Nanobody design against a DUF3067 domain-containing protein

The target was a DUF3067 domain-containing protein from Cyanobacteriota, or possibly a single domain of it. The site combined an exposed strand edge, the face of a neighbouring helix and the C-terminal segment. All structures and effects on binding described here came from computational prediction, not from laboratory measurement.

Target sequence: MTGQELRQMLIDKWGHSYDVQLRRSQGKIFLQVMWKYLEQASFPMTEDEYQAHLDTIANYLHALGGTMQVQTFITQTRDRPRLGKAVSIPLDLGERASEWIL

Starting nanobody: EVQLVESGGGVVQPGGSLRLSCAASGFTIRDYIMYWYRQAAGIERELIASIGRSGSIKYVKSVKGRFTISRDNSENTMYLQMNSLRAEDTGLYYCATLIVDEDTGIITLHWGQGTLVTVSS

In silico complex, binder last:
Amino acid sequence: MTGQELRQMLIDKWGHSYDVQLRRSQGKIFLQVMWKYLEQASFPMTEDEYQAHLDTIANYLHALGGTMQVQTFITQTRDRPRLGKAVSIPLDLGERASEWIL
Amino acid sequence: EVQLVESGGGVVQPGGSLRLSCAASGFTIRDYIMYWYRQAAGIERELIASIGRSGSIKYVKSVKGRFTISRDNSENTMYLQMNSLRAEDTGLYYCATLIVDEDTGIITLHWGQGTLVTVSS
């Protein structure tokens, strides 16, 4: 899954180019879909910076082995990003999770 | 300030070898997973190898058996030994890492500037 495919998936699911970030919390790794998105006037990245950011995230999802987990989660979830409440996608890193947790 | 500097790229004939270096500053490489990526002209960057915090190593299929990732924690430097090089290995090679902000838990990506590897007869 490319960064552009990730962006399109967010648009298809929730209607906007949502910001995403990787986050460690309580020893676990999540991909968080934030409530801010590119199409807002206050969004702090340009379109080129946002696309580069998504390409970077997609590369790391592939490296962490989380690409299919993210695709499946977004397809199935009934949650949506809301002010102050991200959609948090847990990444199951399997038996080698301790080596990939930062 | 986190900084990664790649070196060791050059021109080599098919079947040849090169050793790339990734000098890190602003963090201790022992504490972070480290990556090698490459980028051929007109193509997105491709992950090719990684080394985890415990020294666990992964390679993509196209380089497995030919490339060896390693690191020297005392010199804060990661290496990529590339053997049996092929024309398809031509590209710009980057090292990268994910840094965790301990206050927020946010993970950010850091890249070097890259070192060019050209495999041609």

Numbering ran sequentially along each chain, without an antibody scheme. In the starting model, the binder's CDR3 lay along target strand Gln21 to Arg24, with Gly105 and Ile107 pairing backbone to backbone. CDR1 and CDR2 met target Glu99, Trp100 and Leu102 near the C-terminus, while the framework rested on helix residues Asn59 and Ala63. Each variant was made from, and compared with, the best design up to that point, called the working design.

Val100Pro with Leu109Met, both in CDR3, greatly improved predicted binding. Proline kept valine's contact with target Arg24 and traded Leu102 for Trp100. Leucine had rested on target Thr56, whereas methionine lay against Tyr60 and hydrogen-bonded to it through its own backbone. The nanobody shifted, letting its Tyr35 and Tyr37 bond to the target's Ala63 backbone and Asn59, and separating its Glu44 from the like-charged target Asp55. Proline may have stiffened the loop in a useful shape, though neither swap was tested alone. Both entered the working design.

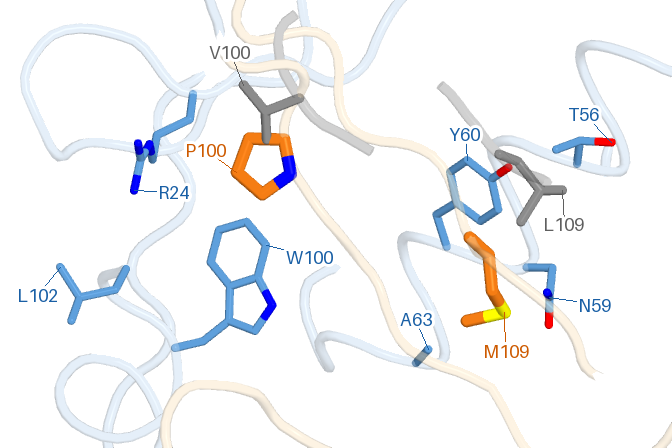
Val100Pro and Leu109Met near target Arg24, Tyr60 and Trp100, with old side chains gray, new ones orange and target residues blue. Only one of the repeated predictions is pictured each time, with dashes for its possible hydrogen bonds; the discussion ignores those that don't recur across predictions.

Asp31Phe in CDR1 and Ile106Tyr in CDR3 lowered predicted affinity. The aspartate had leaned on target Leu102, but phenylalanine only grazed Glu99 and Trp100, perhaps leaving its ring exposed. Tyrosine kept the contact with target Gln21 and added Arg23, so its contacts did not explain the decline. Neither swap was kept.

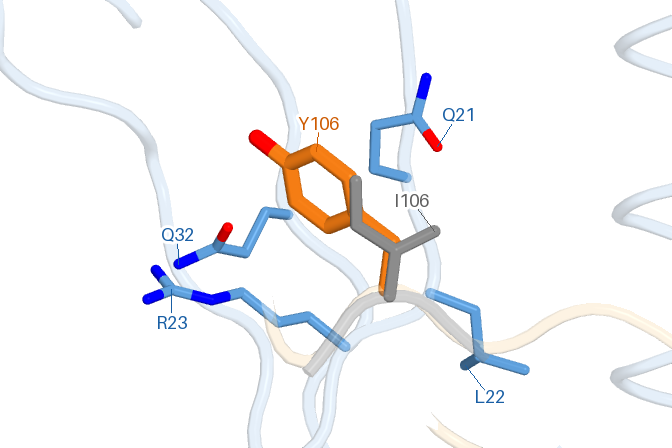
Ile106Tyr beside target Gln21 and Arg23.

With Asp31Asn and the CDR3 swap Gly105Asp, predicted affinity increased. Asp105 preserved glycine's backbone pairing with target Arg24 and added packing and a salt bridge to that arginine. Asn31 gave up target Leu102, and binder Ile33 came away from Trp100. The new charge pair seemed the likelier source of the gain, although it was not isolated. Both swaps were carried forward.

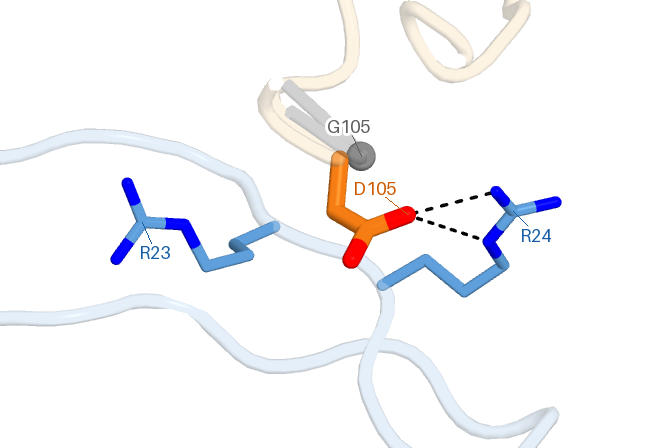
Gly105Asp beside target Arg23 and Arg24.

Ser50Phe in CDR2 with Glu102Leu in CDR3 sharply reduced predicted binding. Ser50 had made no consistent contact, and Glu102 had only brushed target Arg24. The variant could not be placed reliably, so crowding by the ring and loss of an acid near the arginine remained guesses. It was set aside.

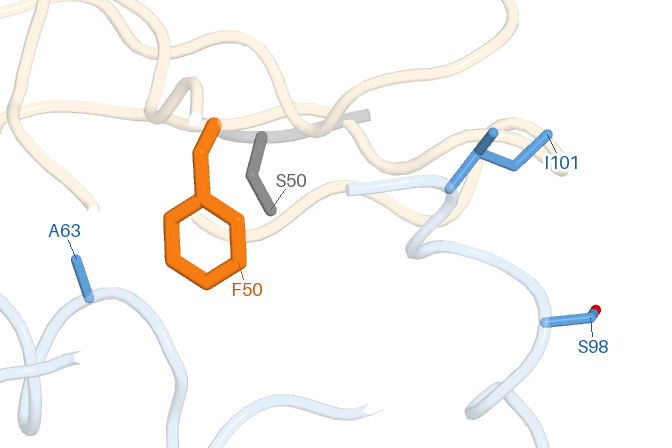
Ser50Phe with target Ala63, Ser98 and Ile101.

A variant with Ile33Val, Gly52Tyr and Asp101Asn, one swap in each CDR, was inferior by the score and was dropped. Ile33 had skimmed target Leu64, while valine settled against Trp100. Tyr52 lightly touched target Ala63 and Glu99, where glycine had made no lasting contact, and position 101 stayed at the fringe of Arg24. These contacts offered no clear reason for the loss.

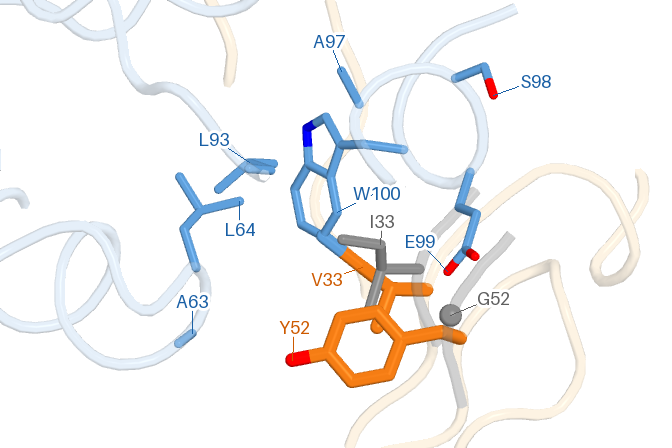
Ile33Val and Gly52Tyr near target Ala63, Leu64, Glu99 and Trp100.

Arg30Ser in CDR1 together with Pro100Val gave much lower predicted affinity. Position 30 stayed out of the interface, and valine met target Arg24 as proline had. However, the nanobody moved, and its Tyr35 and Tyr37 lost their hydrogen bonds to the target helix. This suggested that proline mattered through loop shape more than direct contact. The working design stayed as it was.

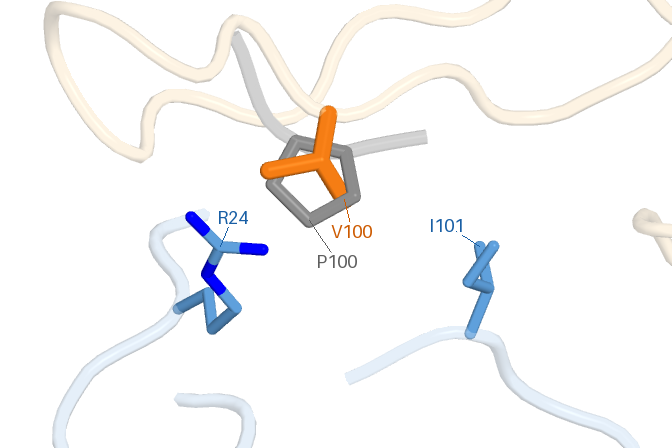
Pro100Val with target Arg24 and Ile101.

After the CDR3 swaps Thr104Ile and Ile107Pro, predicted affinity decreased steeply. The Thr104 backbone had bonded to target Arg23, while Ile107 had paired with the Leu22 backbone and nestled among Leu22, Arg23, Arg24 and Ile29. No dependable arrangement emerged for the variant, which was discarded. Proline lacks an amide hydrogen and fits strands poorly, so it plausibly broke the pairing.

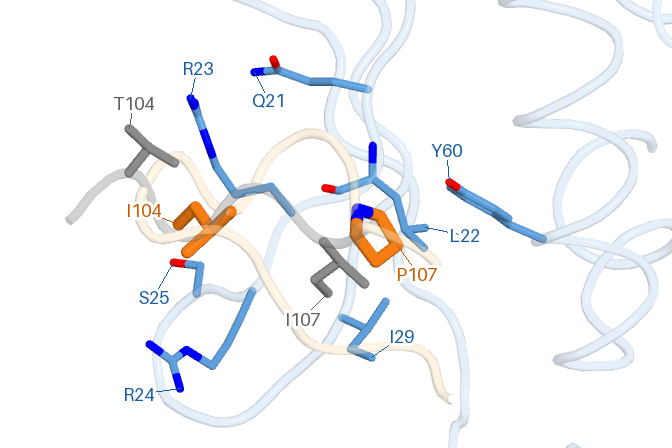
Ile107Pro and Thr104Ile overlaid on the earlier design's pose, beside target Leu22, Arg23, Arg24 and Ile29.

Ser50His with Ile107Phe was far inferior by the score. Phenylalanine retained isoleucine's backbone pairing and neighbours, and histidine just reached target Asn59 and Ala63, which serine had not engaged. The binder shifted, its Tyr35 leaving target Ala63 for Asn59 and its Tyr37 losing the bond to Asn59. Either larger side chain could have forced the move, and neither was kept.

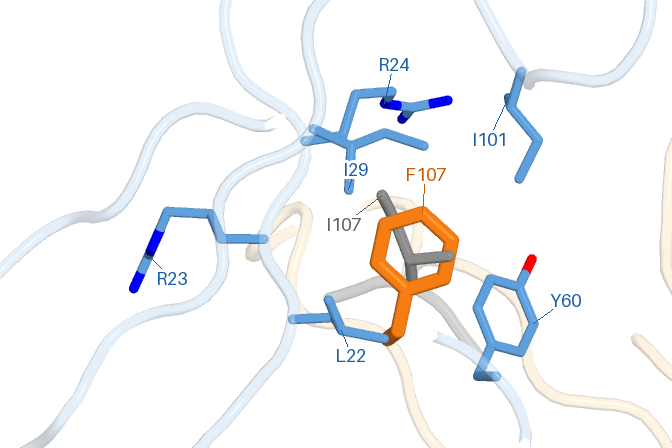
Ile107Phe among target Leu22, Arg23, Arg24 and Ile29.

Combining Thr104Gln and Ile107Asp greatly reduced predicted binding. Where the old residues had gripped the target strand, the model now gave no trustworthy placement. Despite the nearby arginines, aspartate probably suited position 107 poorly, because burying a charge against target Leu22 and Ile29 would mean stripping away its water. The pair was rejected.

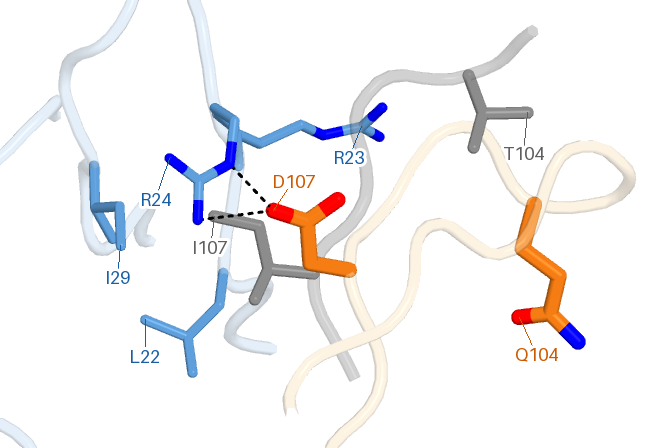
Ile107Asp and Thr104Gln near target Leu22, Arg23, Arg24 and Ile29.

For Gly52His with Ile107Glu, predicted affinity was much lower, and the swaps were not adopted. The complex was too uncertain for new contacts to be read. Gly52 had held no stable contact, while glutamate, though longer than aspartate, again put charge where isoleucine had packed against the target strand. Bulk at position 52 may also have contributed.

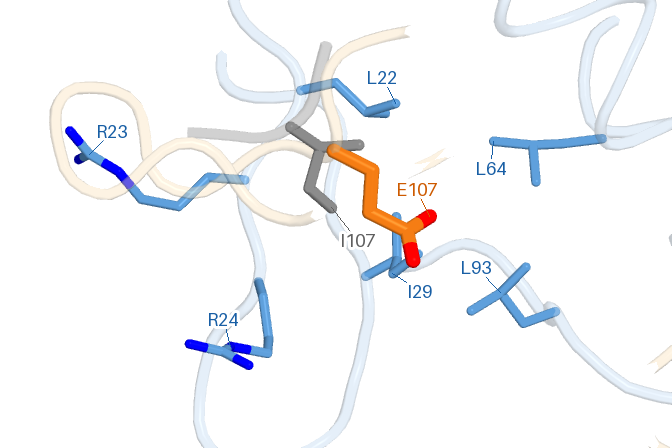
Ile107Glu overlaid on the earlier design's pose, near target Leu22, Arg24 and Ile29.

Tyr35Ile in CDR1 and Asp105Leu caused a large decrease in predicted affinity. Isoleucine could not reproduce tyrosine's hydrogen bond to the target Ala63 backbone and scarcely reached that residue. Leucine kept the backbone pairing and packing with target Arg24 but forfeited the salt bridge. Binder Glu44 also returned close to target Asp55. Either lost polar contact might have mattered, and the working design was retained.

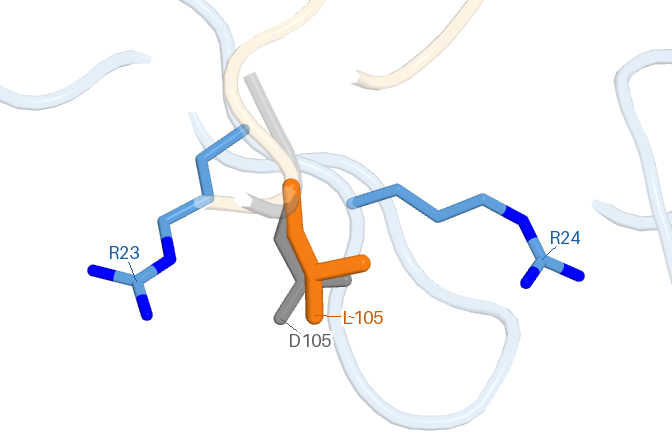
Asp105Leu beside target Arg23 and Arg24.

Ile33Met and Tyr35Arg in CDR1, with Ser56Gln in CDR2, improved predicted binding. Where isoleucine had hardly met target Leu64, the longer methionine lay across Glu95, Glu99 and Trp100. Arginine exchanged tyrosine's hold on target Ala63 for a salt bridge with Glu95 and packing against Trp100. Gln56 made only glancing contact with Glu95 and Glu99, where serine had no steady partner. As the nanobody shifted, its Tyr37 left target Asn59 and took over the bond to the Ala63 backbone. Closer engagement of the acidic C-terminal segment probably explained the gain, and all three swaps joined the working design.

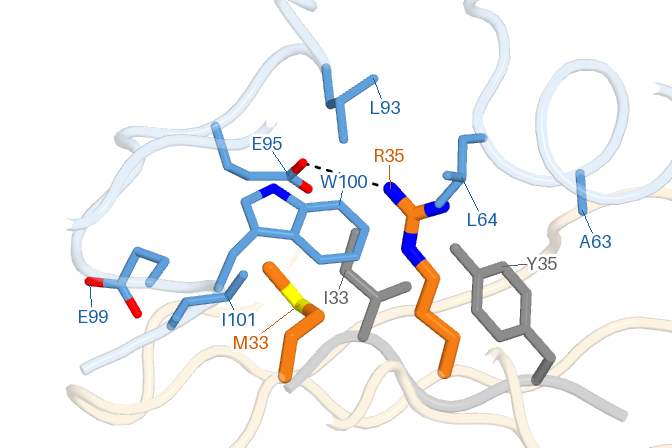
Ile33Met and Tyr35Arg near target Ala63, Glu95, Glu99 and Trp100.

Arg35Tyr with Glu102Lys left predicted affinity lower. Tyrosine recovered its bond to target Ala63, but the Glu95 salt bridge disappeared and binder Met33 lost Glu95 and Glu99. Glu102 had by then formed a salt bridge with target Arg24, whereas lysine, sharing the arginine's charge, found no stable partner. Each swap thus removed a charge pair, and neither was kept.

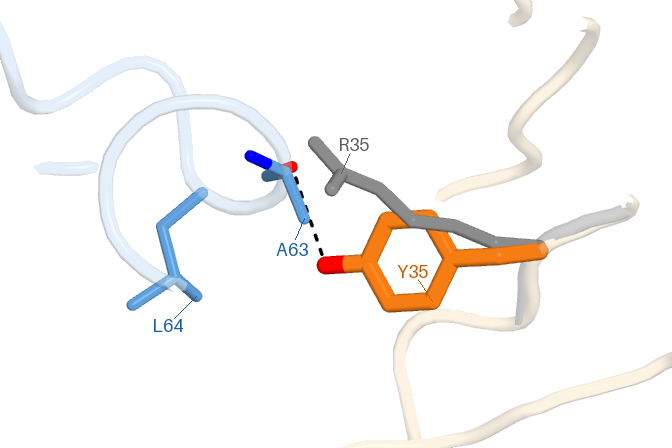
Arg35Tyr near target Ala63 and Leu64, with the old binder overlaid on the new pose.

The variant carrying Pro100Val and Met109Phe was far inferior by the score and was abandoned. Valine touched target Arg24 and Ile101 just as proline had. Phenylalanine kept Tyr60 and Ala63 on the target helix and added Leu64, but the bond from the binder backbone to Tyr60 was gone. That loss, a looser loop or both may have outweighed the added packing.

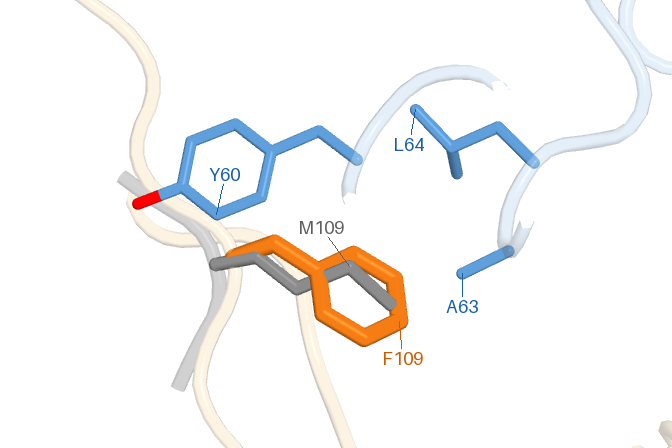
Met109Phe beside target Tyr60, Ala63 and Leu64.

With Arg35Met and the CDR2 swap Ser54Arg, predicted binding was severely reduced. Arg35 had engaged target Glu95 and Trp100, and Ser54 had hydrogen-bonded to Glu99 through both side chain and backbone. Neither replacement held on to the target, and as the binder moved, its Arg53 lost bonds to the Ser98 and Glu99 backbones. A positive charge near this acidic patch apparently needed the proper geometry too. The swaps were dropped.

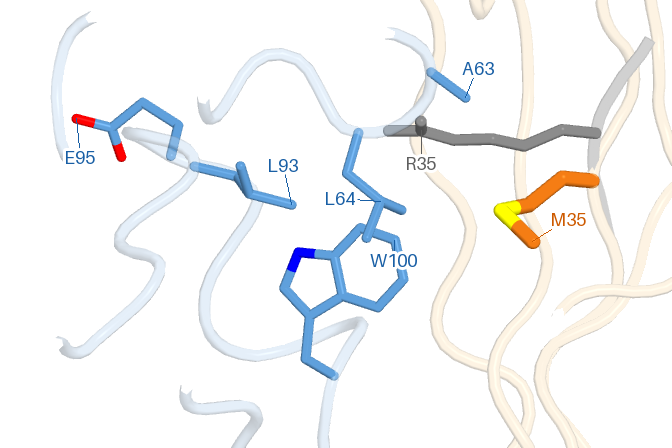
Arg35Met near target Glu95 and Trp100.

Gly52Leu, Pro100Arg and Ile107Tyr together made predicted affinity far lower. Leucine pressed more fully on target Glu99 than glycine had, but binder Arg53 and Ser54 lost hydrogen bonds to that residue, suggesting crowding in CDR2. Arg100 bonded to the target Leu102 backbone while bringing positive charge beside Arg24. Tyr107 kept the strand pairing, but both CDR3 positions lost target Ile101. None of these swaps was retained.

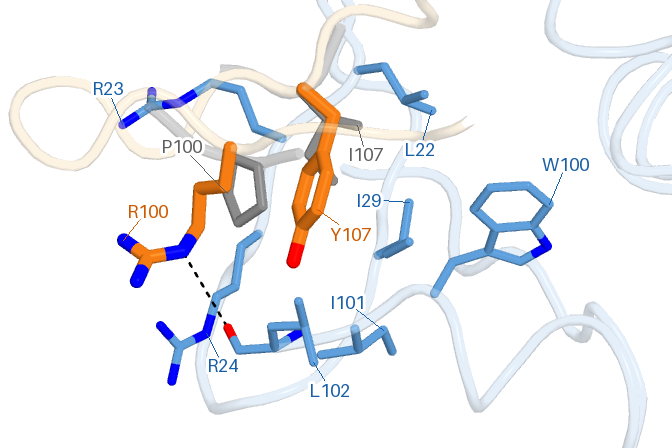
Ile107Tyr and Pro100Arg near target Leu22, Arg24, Ile101 and Leu102.

The best design overall carried Asp31Asn, Ile33Met, Tyr35Arg, Ser56Gln, Val100Pro, Gly105Asp and Leu109Met. Its predicted binding was greatly improved over the start, and its interface was modelled with confidence.

Final nanobody: EVQLVESGGGVVQPGGSLRLSCAASGFTIRNYMMRWYRQAAGIERELIASIGRSGQIKYVKSVKGRFTISRDNSENTMYLQMNSLRAEDTGLYYCATLIPDEDTDIITMHWGQGTLVTVSS

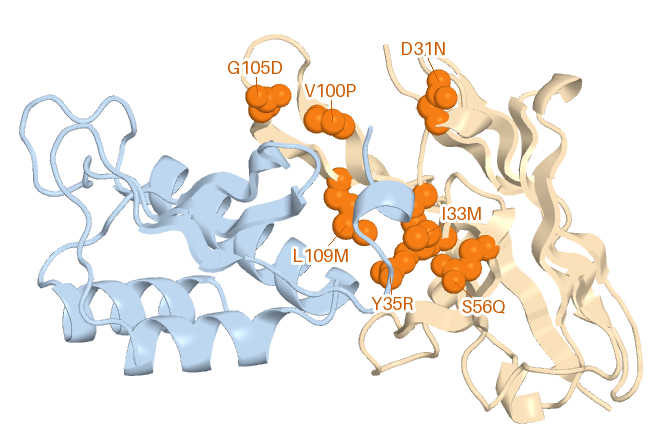
The whole final complex, with the target pale blue, the binder pale orange and side chains that differ from the start as orange spheres.

The predictions favored a CDR3 paired with the target strand, with a branched aliphatic isoleucine at 107 and acids at 102 and 105 facing target Arg24. They also favored proline at binder position 100 and a flexible methionine at 109 against target Tyr60, with binder Tyr37 bonding to the same helix. Toward the target's C-terminal segment, the preferred binder offered a long nonpolar Met33, a positive Arg35 for Glu95, and the Arg53 backbone and a small polar Ser54 for Glu99. Since swaps always came in groups, these individual preferences remained inferences. The predictions argued against proline, acids or aromatic rings at 107, positive charge near target Arg24, bulky residues at 50 or 52, and giving up hydrogen bonds or salt bridges for nonpolar bulk.